Side-chain swaps in a minibinder against bacterial Cu-Zn superoxide dismutase

The surface under study on bacterial Cu-Zn superoxide dismutase comprised a hydrophobic N-terminal helix, a stretch of beta strand, and loops bearing aromatic, aliphatic and acidic side chains. The binder was a 76-residue protein with four strands and two helices.

Target sequence: MILIAFAAVLLAQADAGAPAAAPATTTVNLIDAKNKAVGTAKLTQTAHGVLIAVDLHGLKPGMHAIHIHETAKCEPPAFKSAGGHDNPGKKQHGFMNAEGAHAGDLPNIEVPANGKVKAELLAHDETLEGADGLFAGDGSALVIHAKADDYKSQPAGDAGDRVACGLIQK

Starting binder sequence: MLKIIYNKEYGFLAAINEKTKRILIYFPNGNYVKFSYDDYTLEEAVELLRKRGYVIVAYLPEEDEEKVIKFLKKFQ

Modelled complex:
Amino acid sequence: MILIAFAAVLLAQADAGAPAAAPATTTVNLIDAKNKAVGTAKLTQTAHGVLIAVDLHGLKPGMHAIHIHETAKCEPPAFKSAGGHDNPGKKQHGFMNAEGAHAGDLPNIEVPANGKVKAELLAHDETLEGADGLFAGDGSALVIHAKADDYKSQPAGDAGDRVACGLIQK
Amino acid sequence: MLKIIYNKEYGFLAAINEKTKRILIYFPNGNYVKFSYDDYTLEEAVELLRKRGYVIVAYLPEEDEEKVIKFLKKFQ
Repeated sequence: MILIAFAAVLLAQADAGAPAAAPATTTVNLIDAKNKAVGTAKLTQTAHGVLIAVDLHGLKPGMHAIHIHETAKCEPPAFKSAGGHDNPGKKQHGFMNAEGAHAGDLPNIEVPANGKVKAELLAHDETLEGADGLFAGDGSALVIHAKADDYKSQPAGDAGDRVACGLIQK
Repeated sequence: MLKIIYNKEYGFLAAINEKTKRILIYFPNGNYVKFSYDDYTLEEAVELLRKRGYVIVAYLPEEDEEKVIKFLKKFQ
């Protein structure tokens, strides 16, 4: 069933003498517009993209867009310094757009009434390493918006202000 | 038990796994979100999904999991 991840024993049996290499990983520390810590995201390289495990608090309840942005800068309060979405494929925004999506587009997260969320997202079109990877250059940024991504409006799904940001760096 | 949910606006199919208390929503191109509802009752979790346009369209016993996986993959 969904526990395919157990069966994704991508621990392909290495030869008898070699241990499996650990996947590339990094921890993103997120801040809000007032420079307060709002939690973490652990990014892990998989064979199918970048797995993003968020553990967040202090967010307003409701749906929030979350995106990977091209510039590793998180200058509060507006986080404009993070630039646009990571988009090496030069596509349009949105999973519901035939000309989409940006590599940095992700599904919305649901923040419950207590403001705390734990979720895992797969960024299928991202990689950590490589010339177009999230670590390339100075890195990239993980940005959370005030509202939900509608998955189609340009350029960012009508998601509203950026309310949290964290650096994705090696 | 698996509950198969459908979002009428986007046409997504997803699954609620009551055993693990996880909701998995598949998106185009293989993206997904999986989240825990450990802090909610199942009823509260379902109500949040209903507010987002999801409805339960089927449920399957866990012994039919291969059929469910094949069904969901058709809509990824």

All structures and the effects of all swaps were computed predictions, not measurements. Each round altered the baseline, meaning the best binder up to that point.

Round 1 put valine in place of Ile25, in the binder's third strand. The starting design had no reliable placement on the target, so Ile25 had no contacts to read. With valine, the target was predicted to be held about equally tightly. Removing one carbon left the placement unresolved, and Ile25 stayed.

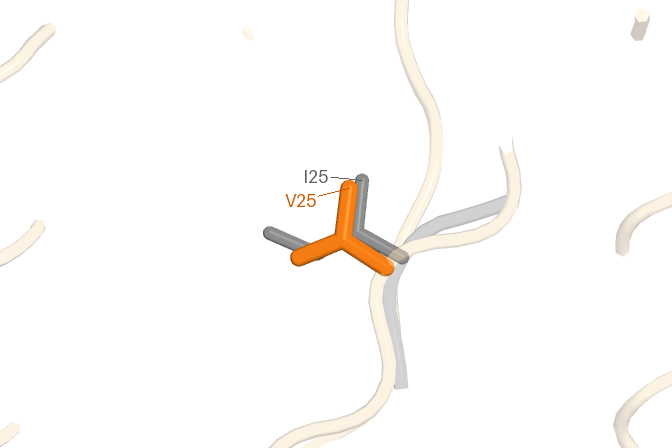
Valine (orange) in place of Ile25 (gray), with no target residue, blue in these close-ups, near enough to draw. The close-ups each come from a single predicted structure, whose polar contacts are dashed; only those that persist from model to model count as bonds in the text.

Round 2 looked at aspartate in place of Tyr10, a binder loop residue with no assignable partners at that stage. The predicted call was reduced binding. This variant also lacked a dependable pose, so contacts could not explain the cost of trading a ring for a negative charge. Tyr10 was retained.

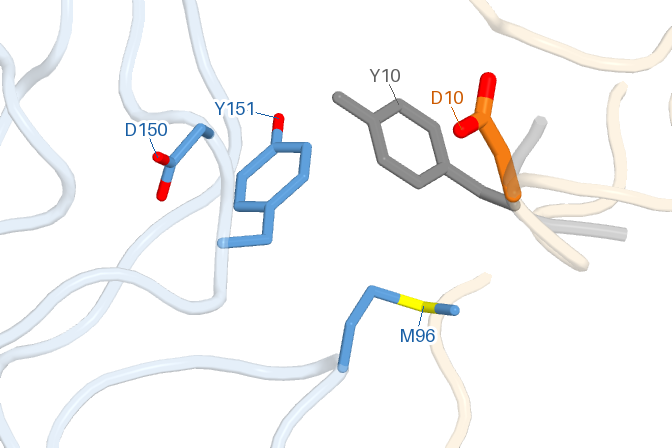
Aspartate in place of Tyr10, with target Met96, Asp150 and Tyr151.

Round 3 set leucine in place of Ile5 in the first strand, where contacts were likewise unknown. The outcome was a large predicted stabilization of the complex, and the swap entered the baseline. The binder now took a defined position, although Leu5 made no lasting contact with the target. Moving the side-chain branch may have helped the binder's internal packing.

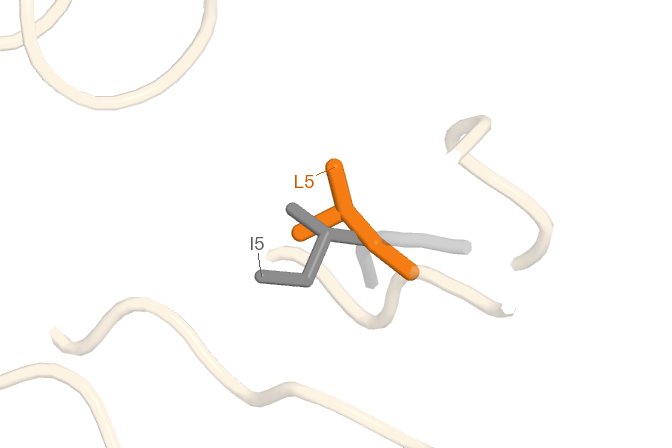
Leucine in place of Ile5, with no target residue in drawing range.

Round 4 tried valine in place of Lys34 in the fourth strand. The lysine had held target Glu120 through both a backbone-to-backbone hydrogen bond and a salt bridge. The computed effect on binding was strongly unfavorable, and Lys34 stayed. The variant could no longer be placed reliably, which suggested that the charge pair helped align the binder's strand with the target's.

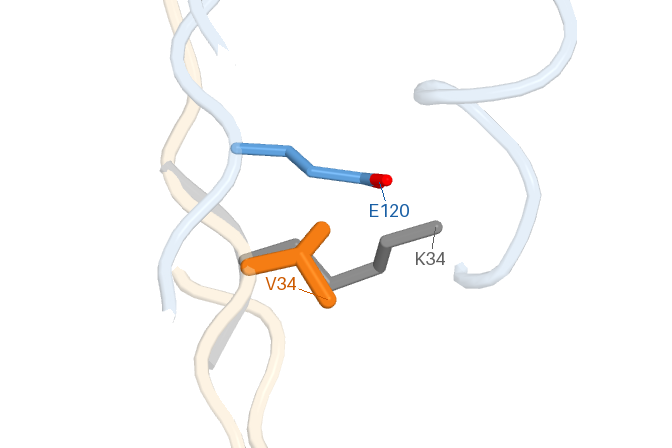
Valine in place of Lys34, with target Glu120.

Round 5 combined glutamate in place of Lys8 with alanine in place of Phe27. Lys8, in a loop, had no regular partner, while third-strand Phe27 had rested against target Phe95, Pro107 and Tyr151. Predicted affinity increased relative to the baseline, and both swaps were carried forward. Glu8 stayed off the target, Ala27 kept only Phe95, and binder Phe12 gained contact with that same ring. The smaller residue may have let Phe95 settle closer, though neither swap was tested alone.

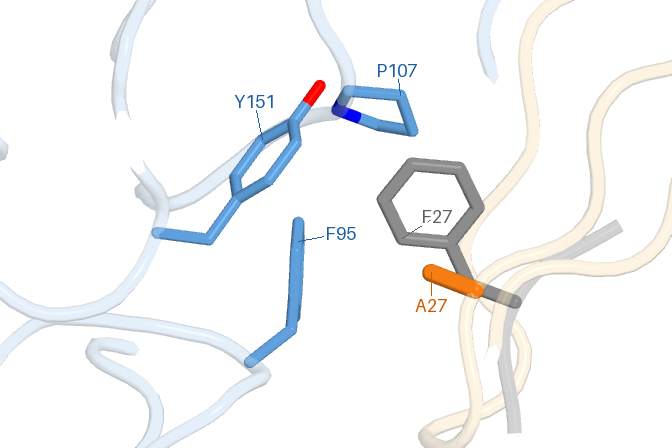
Alanine in place of Phe27, with target Phe95, Pro107 and Tyr151.

Round 6 put leucine in place of Tyr10, which by then lay against target Met96 and Tyr151. Were it adopted, the target was expected to be held about as tightly, so the baseline stood. The binder shifted, but leucine reached both partners, implying that a nonpolar chain could stand in for the ring.

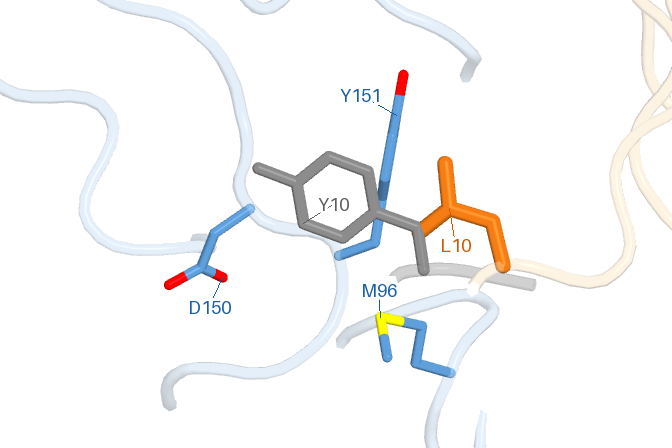
Leucine in place of Tyr10, beside target Met96, Asp150 and Tyr151.

Round 7 examined leucine in place of Tyr26, in the third strand, and glutamine in place of Glu66, in the second helix. Neither original residue had touched the target consistently. The prediction was enhanced binding, and both swaps joined the baseline. The replacements made no persistent contact either, leaving the gain without a direct explanation.

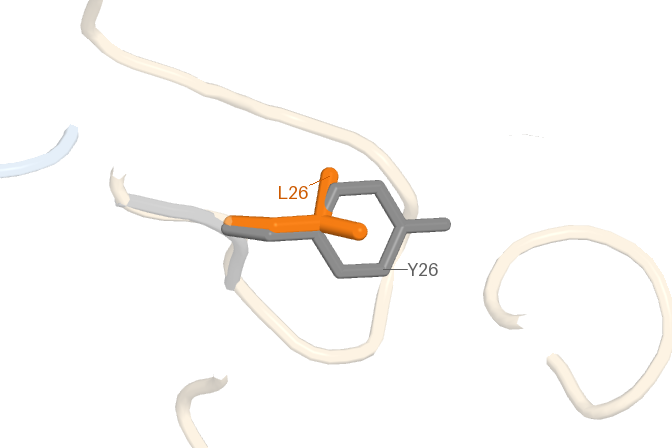
Leucine in place of Tyr26, with no target residue close enough to show.

Round 8 introduced phenylalanine in place of Tyr40 and leucine in place of Arg52. The loop tyrosine had grazed target Glu110 and Pro112, while the arginine, in the first helix, had leaned on target Met63 and formed a salt bridge with Glu110. The modelled outcome was a less stable complex, and the pair was dropped. Phe40 lost its light contacts, and Leu52 kept only Met63. The missing salt bridge was a plausible cause, though not an isolated one.

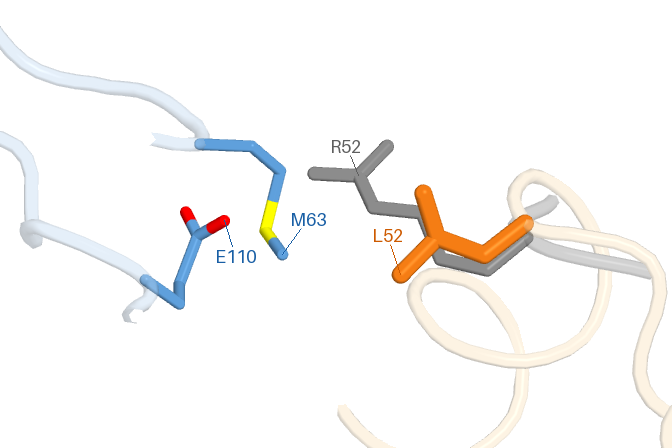
Leucine in place of Arg52, with target Met63 and Glu110.

Round 9 restored glutamate in place of Gln66, which had no stable target partner. The predicted effect on binding was essentially null, and Gln66 remained. Glutamate found no partner either. This indifference pointed to Leu26 as the likelier source of the gain in round 7.

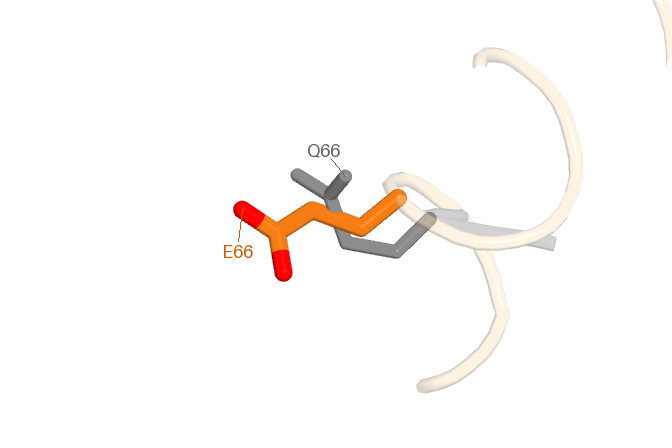
Glutamate in place of Gln66, with no target residue near enough to appear.

Round 10 placed glutamine in place of third-strand Arg22 and aspartate in place of loop residue Glu63, both previously without sustained target contact. Computed affinity rose above the baseline, and both were kept. The binder moved on the target, yet neither new residue engaged it. The benefit appeared indirect and could not be assigned to either swap.

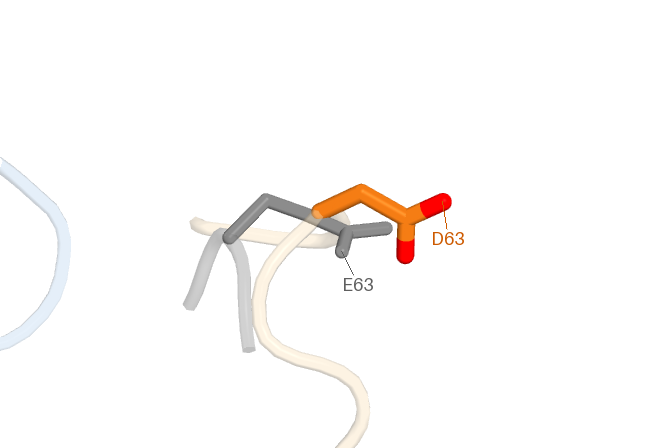
Aspartate in place of Glu63, with the old binder laid onto the new pose and no target residue in range.

Round 11 tried lysine in place of Glu9, a loop residue that had brushed target Met96, and tyrosine in place of Glu65, which had met target Leu11 from the second helix. The target was predicted to be held about equally tightly, and neither was adopted. Lys9 lay more fully against Met96, and Tyr65 reached target Ala7 as well as Leu11, but the extra contact brought no evident net benefit.

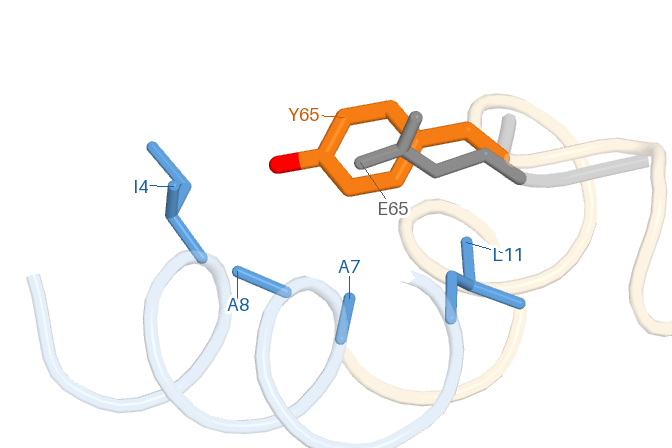
Tyrosine in place of Glu65, with target Ile4, Ala7, Ala8 and Leu11.

Round 12 looked at lysine in place of Tyr10, the neighbor of target Met96 and Tyr151, and tyrosine in place of Ile69, which had touched target Ile4 from the second helix. The predicted call was little change in binding, so the baseline held. Both replacements kept those partners, and binder Glu65 gained a hydrogen bond to target Gln13. Lysine's long hydrocarbon stem may have served as leucine had, offering a surface that the short aspartate lacked.

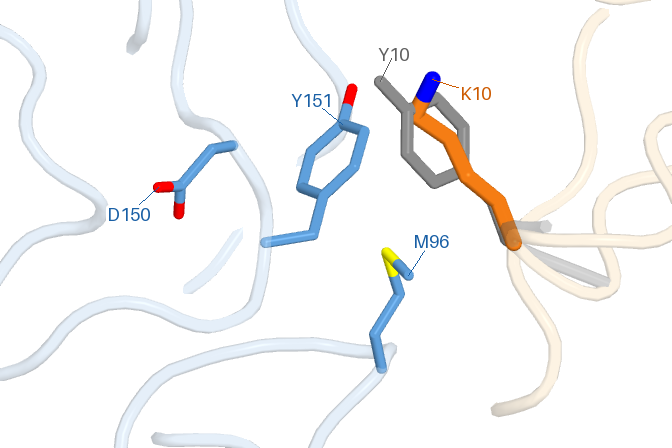
Lysine in place of Tyr10, near target Met96, Asp150 and Tyr151.

Round 13 paired lysine in place of Ala27 with phenylalanine in place of Leu72. The alanine had sat against target Phe95, and the second-helix leucine had skimmed target Leu3 and Ala7. The computed outcome was a greatly destabilized complex, and both were discarded. No trustworthy pose remained. A long, charged chain beside Phe95 was a likely liability, though the bulkier Phe72 could also have contributed.

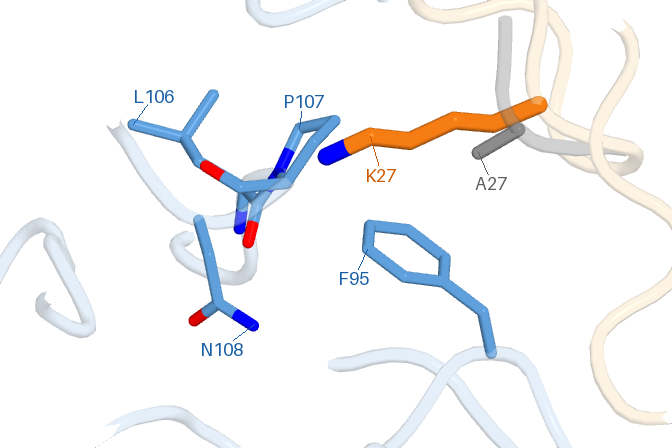
Lysine in place of Ala27, with the variant laid onto the earlier pose beside target Phe95, Leu106, Pro107 and Asn108.

Round 14 set leucine in place of Asn31 and valine in place of Leu72. The fourth-strand asparagine had nestled against target Phe95, Pro107 and Ala123 and hydrogen-bonded to the backbone of target Asp105 and His124; Leu72 had lightly touched target Leu3 and Ala7. The predicted effect was strongly unfavorable, and neither was kept. Leu31 preserved the packing and extended it to His124 but lost both hydrogen bonds, while Val72 grazed only Leu3. Binder Asp39 gained a hydrogen bond to target Asn114, binder Tyr40 settled on target Pro112, and binder Ala27 lost Phe95. Covering polar backbone groups without bonding to them was probably costly, although the two swaps were not separated.

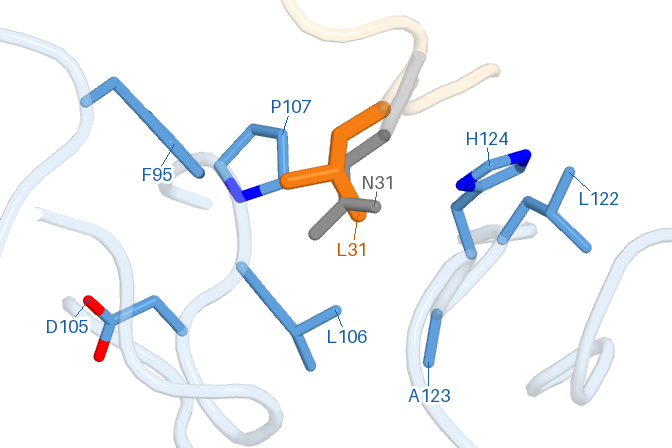
Leucine in place of Asn31, among target residues including Phe95, Asp105, Pro107, Ala123 and His124.

Round 15 put leucine in place of Asn17 and isoleucine in place of Val33. The second-strand asparagine had hydrogen-bonded to the backbone of target Leu10, and the fourth-strand valine had contacted target Pro107 and Leu121. Predicted affinity fell below the baseline, which was retained. In a shifted pose, Leu17 lost touch with the target, while Ile33 added target Ile109 and Ala119. The lost hydrogen bond may have outweighed the added packing, or the larger isoleucine may have crowded the strand.

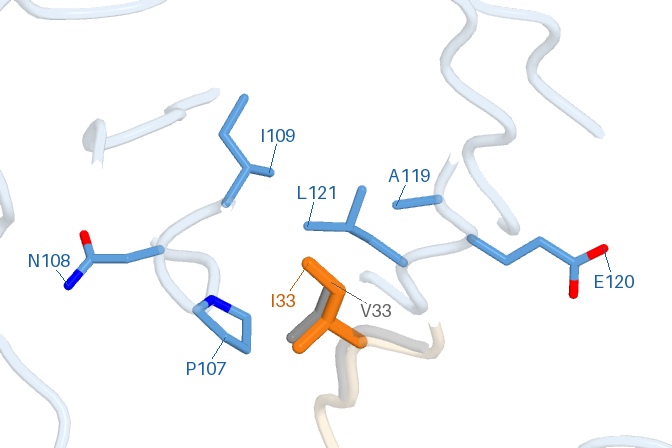
Isoleucine in place of Val33, with target Pro107 to Ile109 and Ala119 to Leu121.

Round 16 tried asparagine in place of Arg52, the partner of target Met63 and Glu110, and tryptophan in place of Leu72, at the fringe of target Leu3 and Ala7. With these, the target was expected to be held more weakly, so they were set aside. The binder moved, Asn52 only just reached Met63, and Trp72 found no regular contact. As in round 8, a decline accompanied the loss of the Glu110 salt bridge, again alongside a second swap.

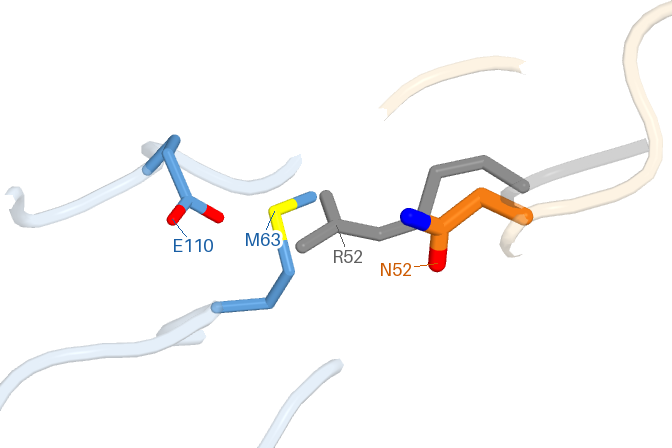
Asparagine in place of Arg52, with target Met63 and Glu110.

Round 17 examined valine in place of Lys34 together with tyrosine in place of Val68. Lys34 by then touched target Val9 besides holding Glu120, and second-helix Val68 had glancing contact with target Ala7, Leu10 and Leu11. The predicted call was reduced binding, and the baseline stood. In the altered pose, Tyr68 lay against target Phe6 and Leu10, while Val34 kept only the backbone hydrogen bond to Glu120. Together with round 4, this suggested that the lysine side chain mattered beyond strand pairing.

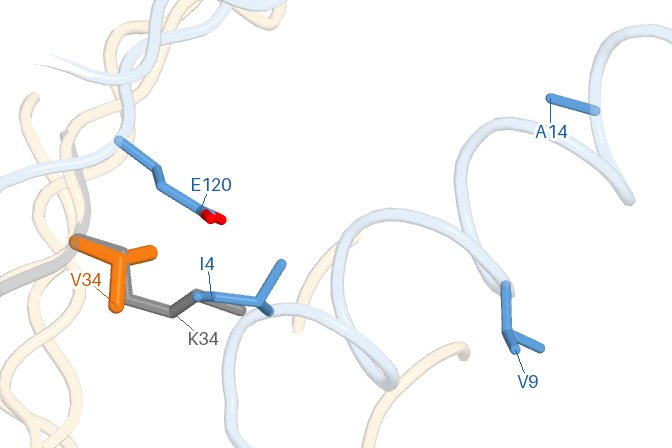
Valine in place of Lys34, with target Ile4, Val9, Ala14 and Glu120.

Round 18 introduced serine in place of Leu2 and tryptophan in place of Ala15, which had contacted target Leu10 from the first and second strands. The modelled outcome was a complex of about unchanged stability, and neither swap was taken up. The binder repositioned and both contacts disappeared, so they seemed dispensable.

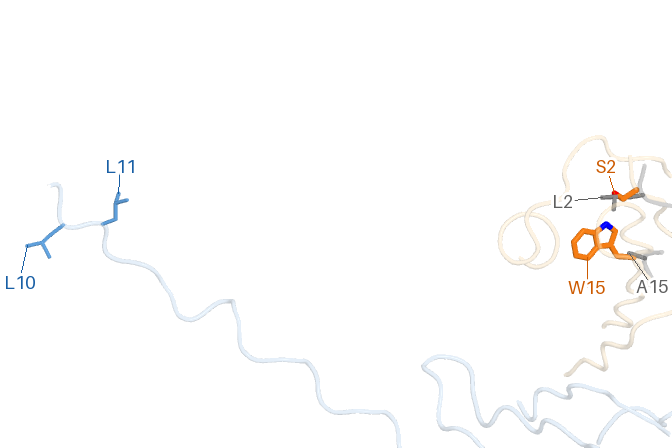
Serine in place of Leu2 and tryptophan in place of Ala15, with target Leu10 and Leu11.

The best design was the baseline from round 10, carrying Leu5, Glu8, Gln22, Leu26, Ala27, Asp63 and Gln66. It had a confidently modelled interface and was predicted to bind far better than the start.

Final binder sequence: MLKILYNEEYGFLAAINEKTKQILILAPNGNYVKFSYDDYTLEEAVELLRKRGYVIVAYLPEDDEQKVIKFLKKFQ

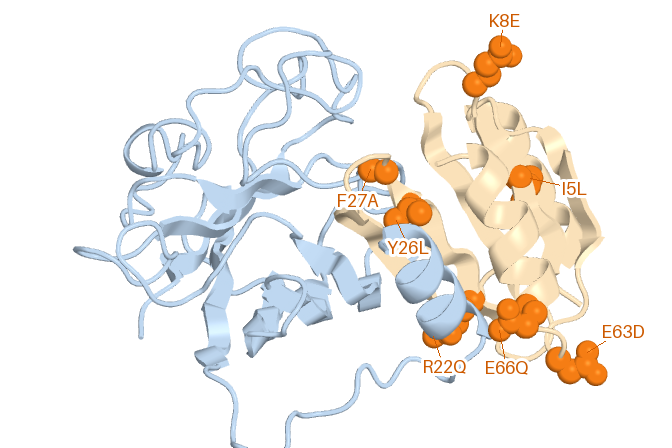
The whole final complex, with the target pale blue, the binder pale orange and side chains that differ from the start as orange spheres.

The predictions favored a binder whose fourth strand paired with the target, with Tyr32 and Lys34 making backbone hydrogen bonds to target Leu122 and Glu120. They favored long, positive side chains at binder positions 34 and 52, opposite target Glu120 and Glu110, and asparagines at 31 and 17 to bond with the target's backbone. Of these, only Lys34 was tested alone.

Around target Phe95, the preferred arrangement was a small binder residue at 27 with aromatic Phe12 nearby. Binder position 10 accepted tyrosine, leucine or lysine, whereas aspartate fared worse in the starting design. The target's N-terminal helix was met largely by nonpolar side chains, including binder Leu24, Ile69 and, in the final pose, Leu26. Away from the interface, binder Leu5 was strongly favored over isoleucine. The predictions argued against giving up salt bridges or hydrogen bonds for nonpolar contact and, less certainly, against a long, charged residue at 27 or replacing Leu72.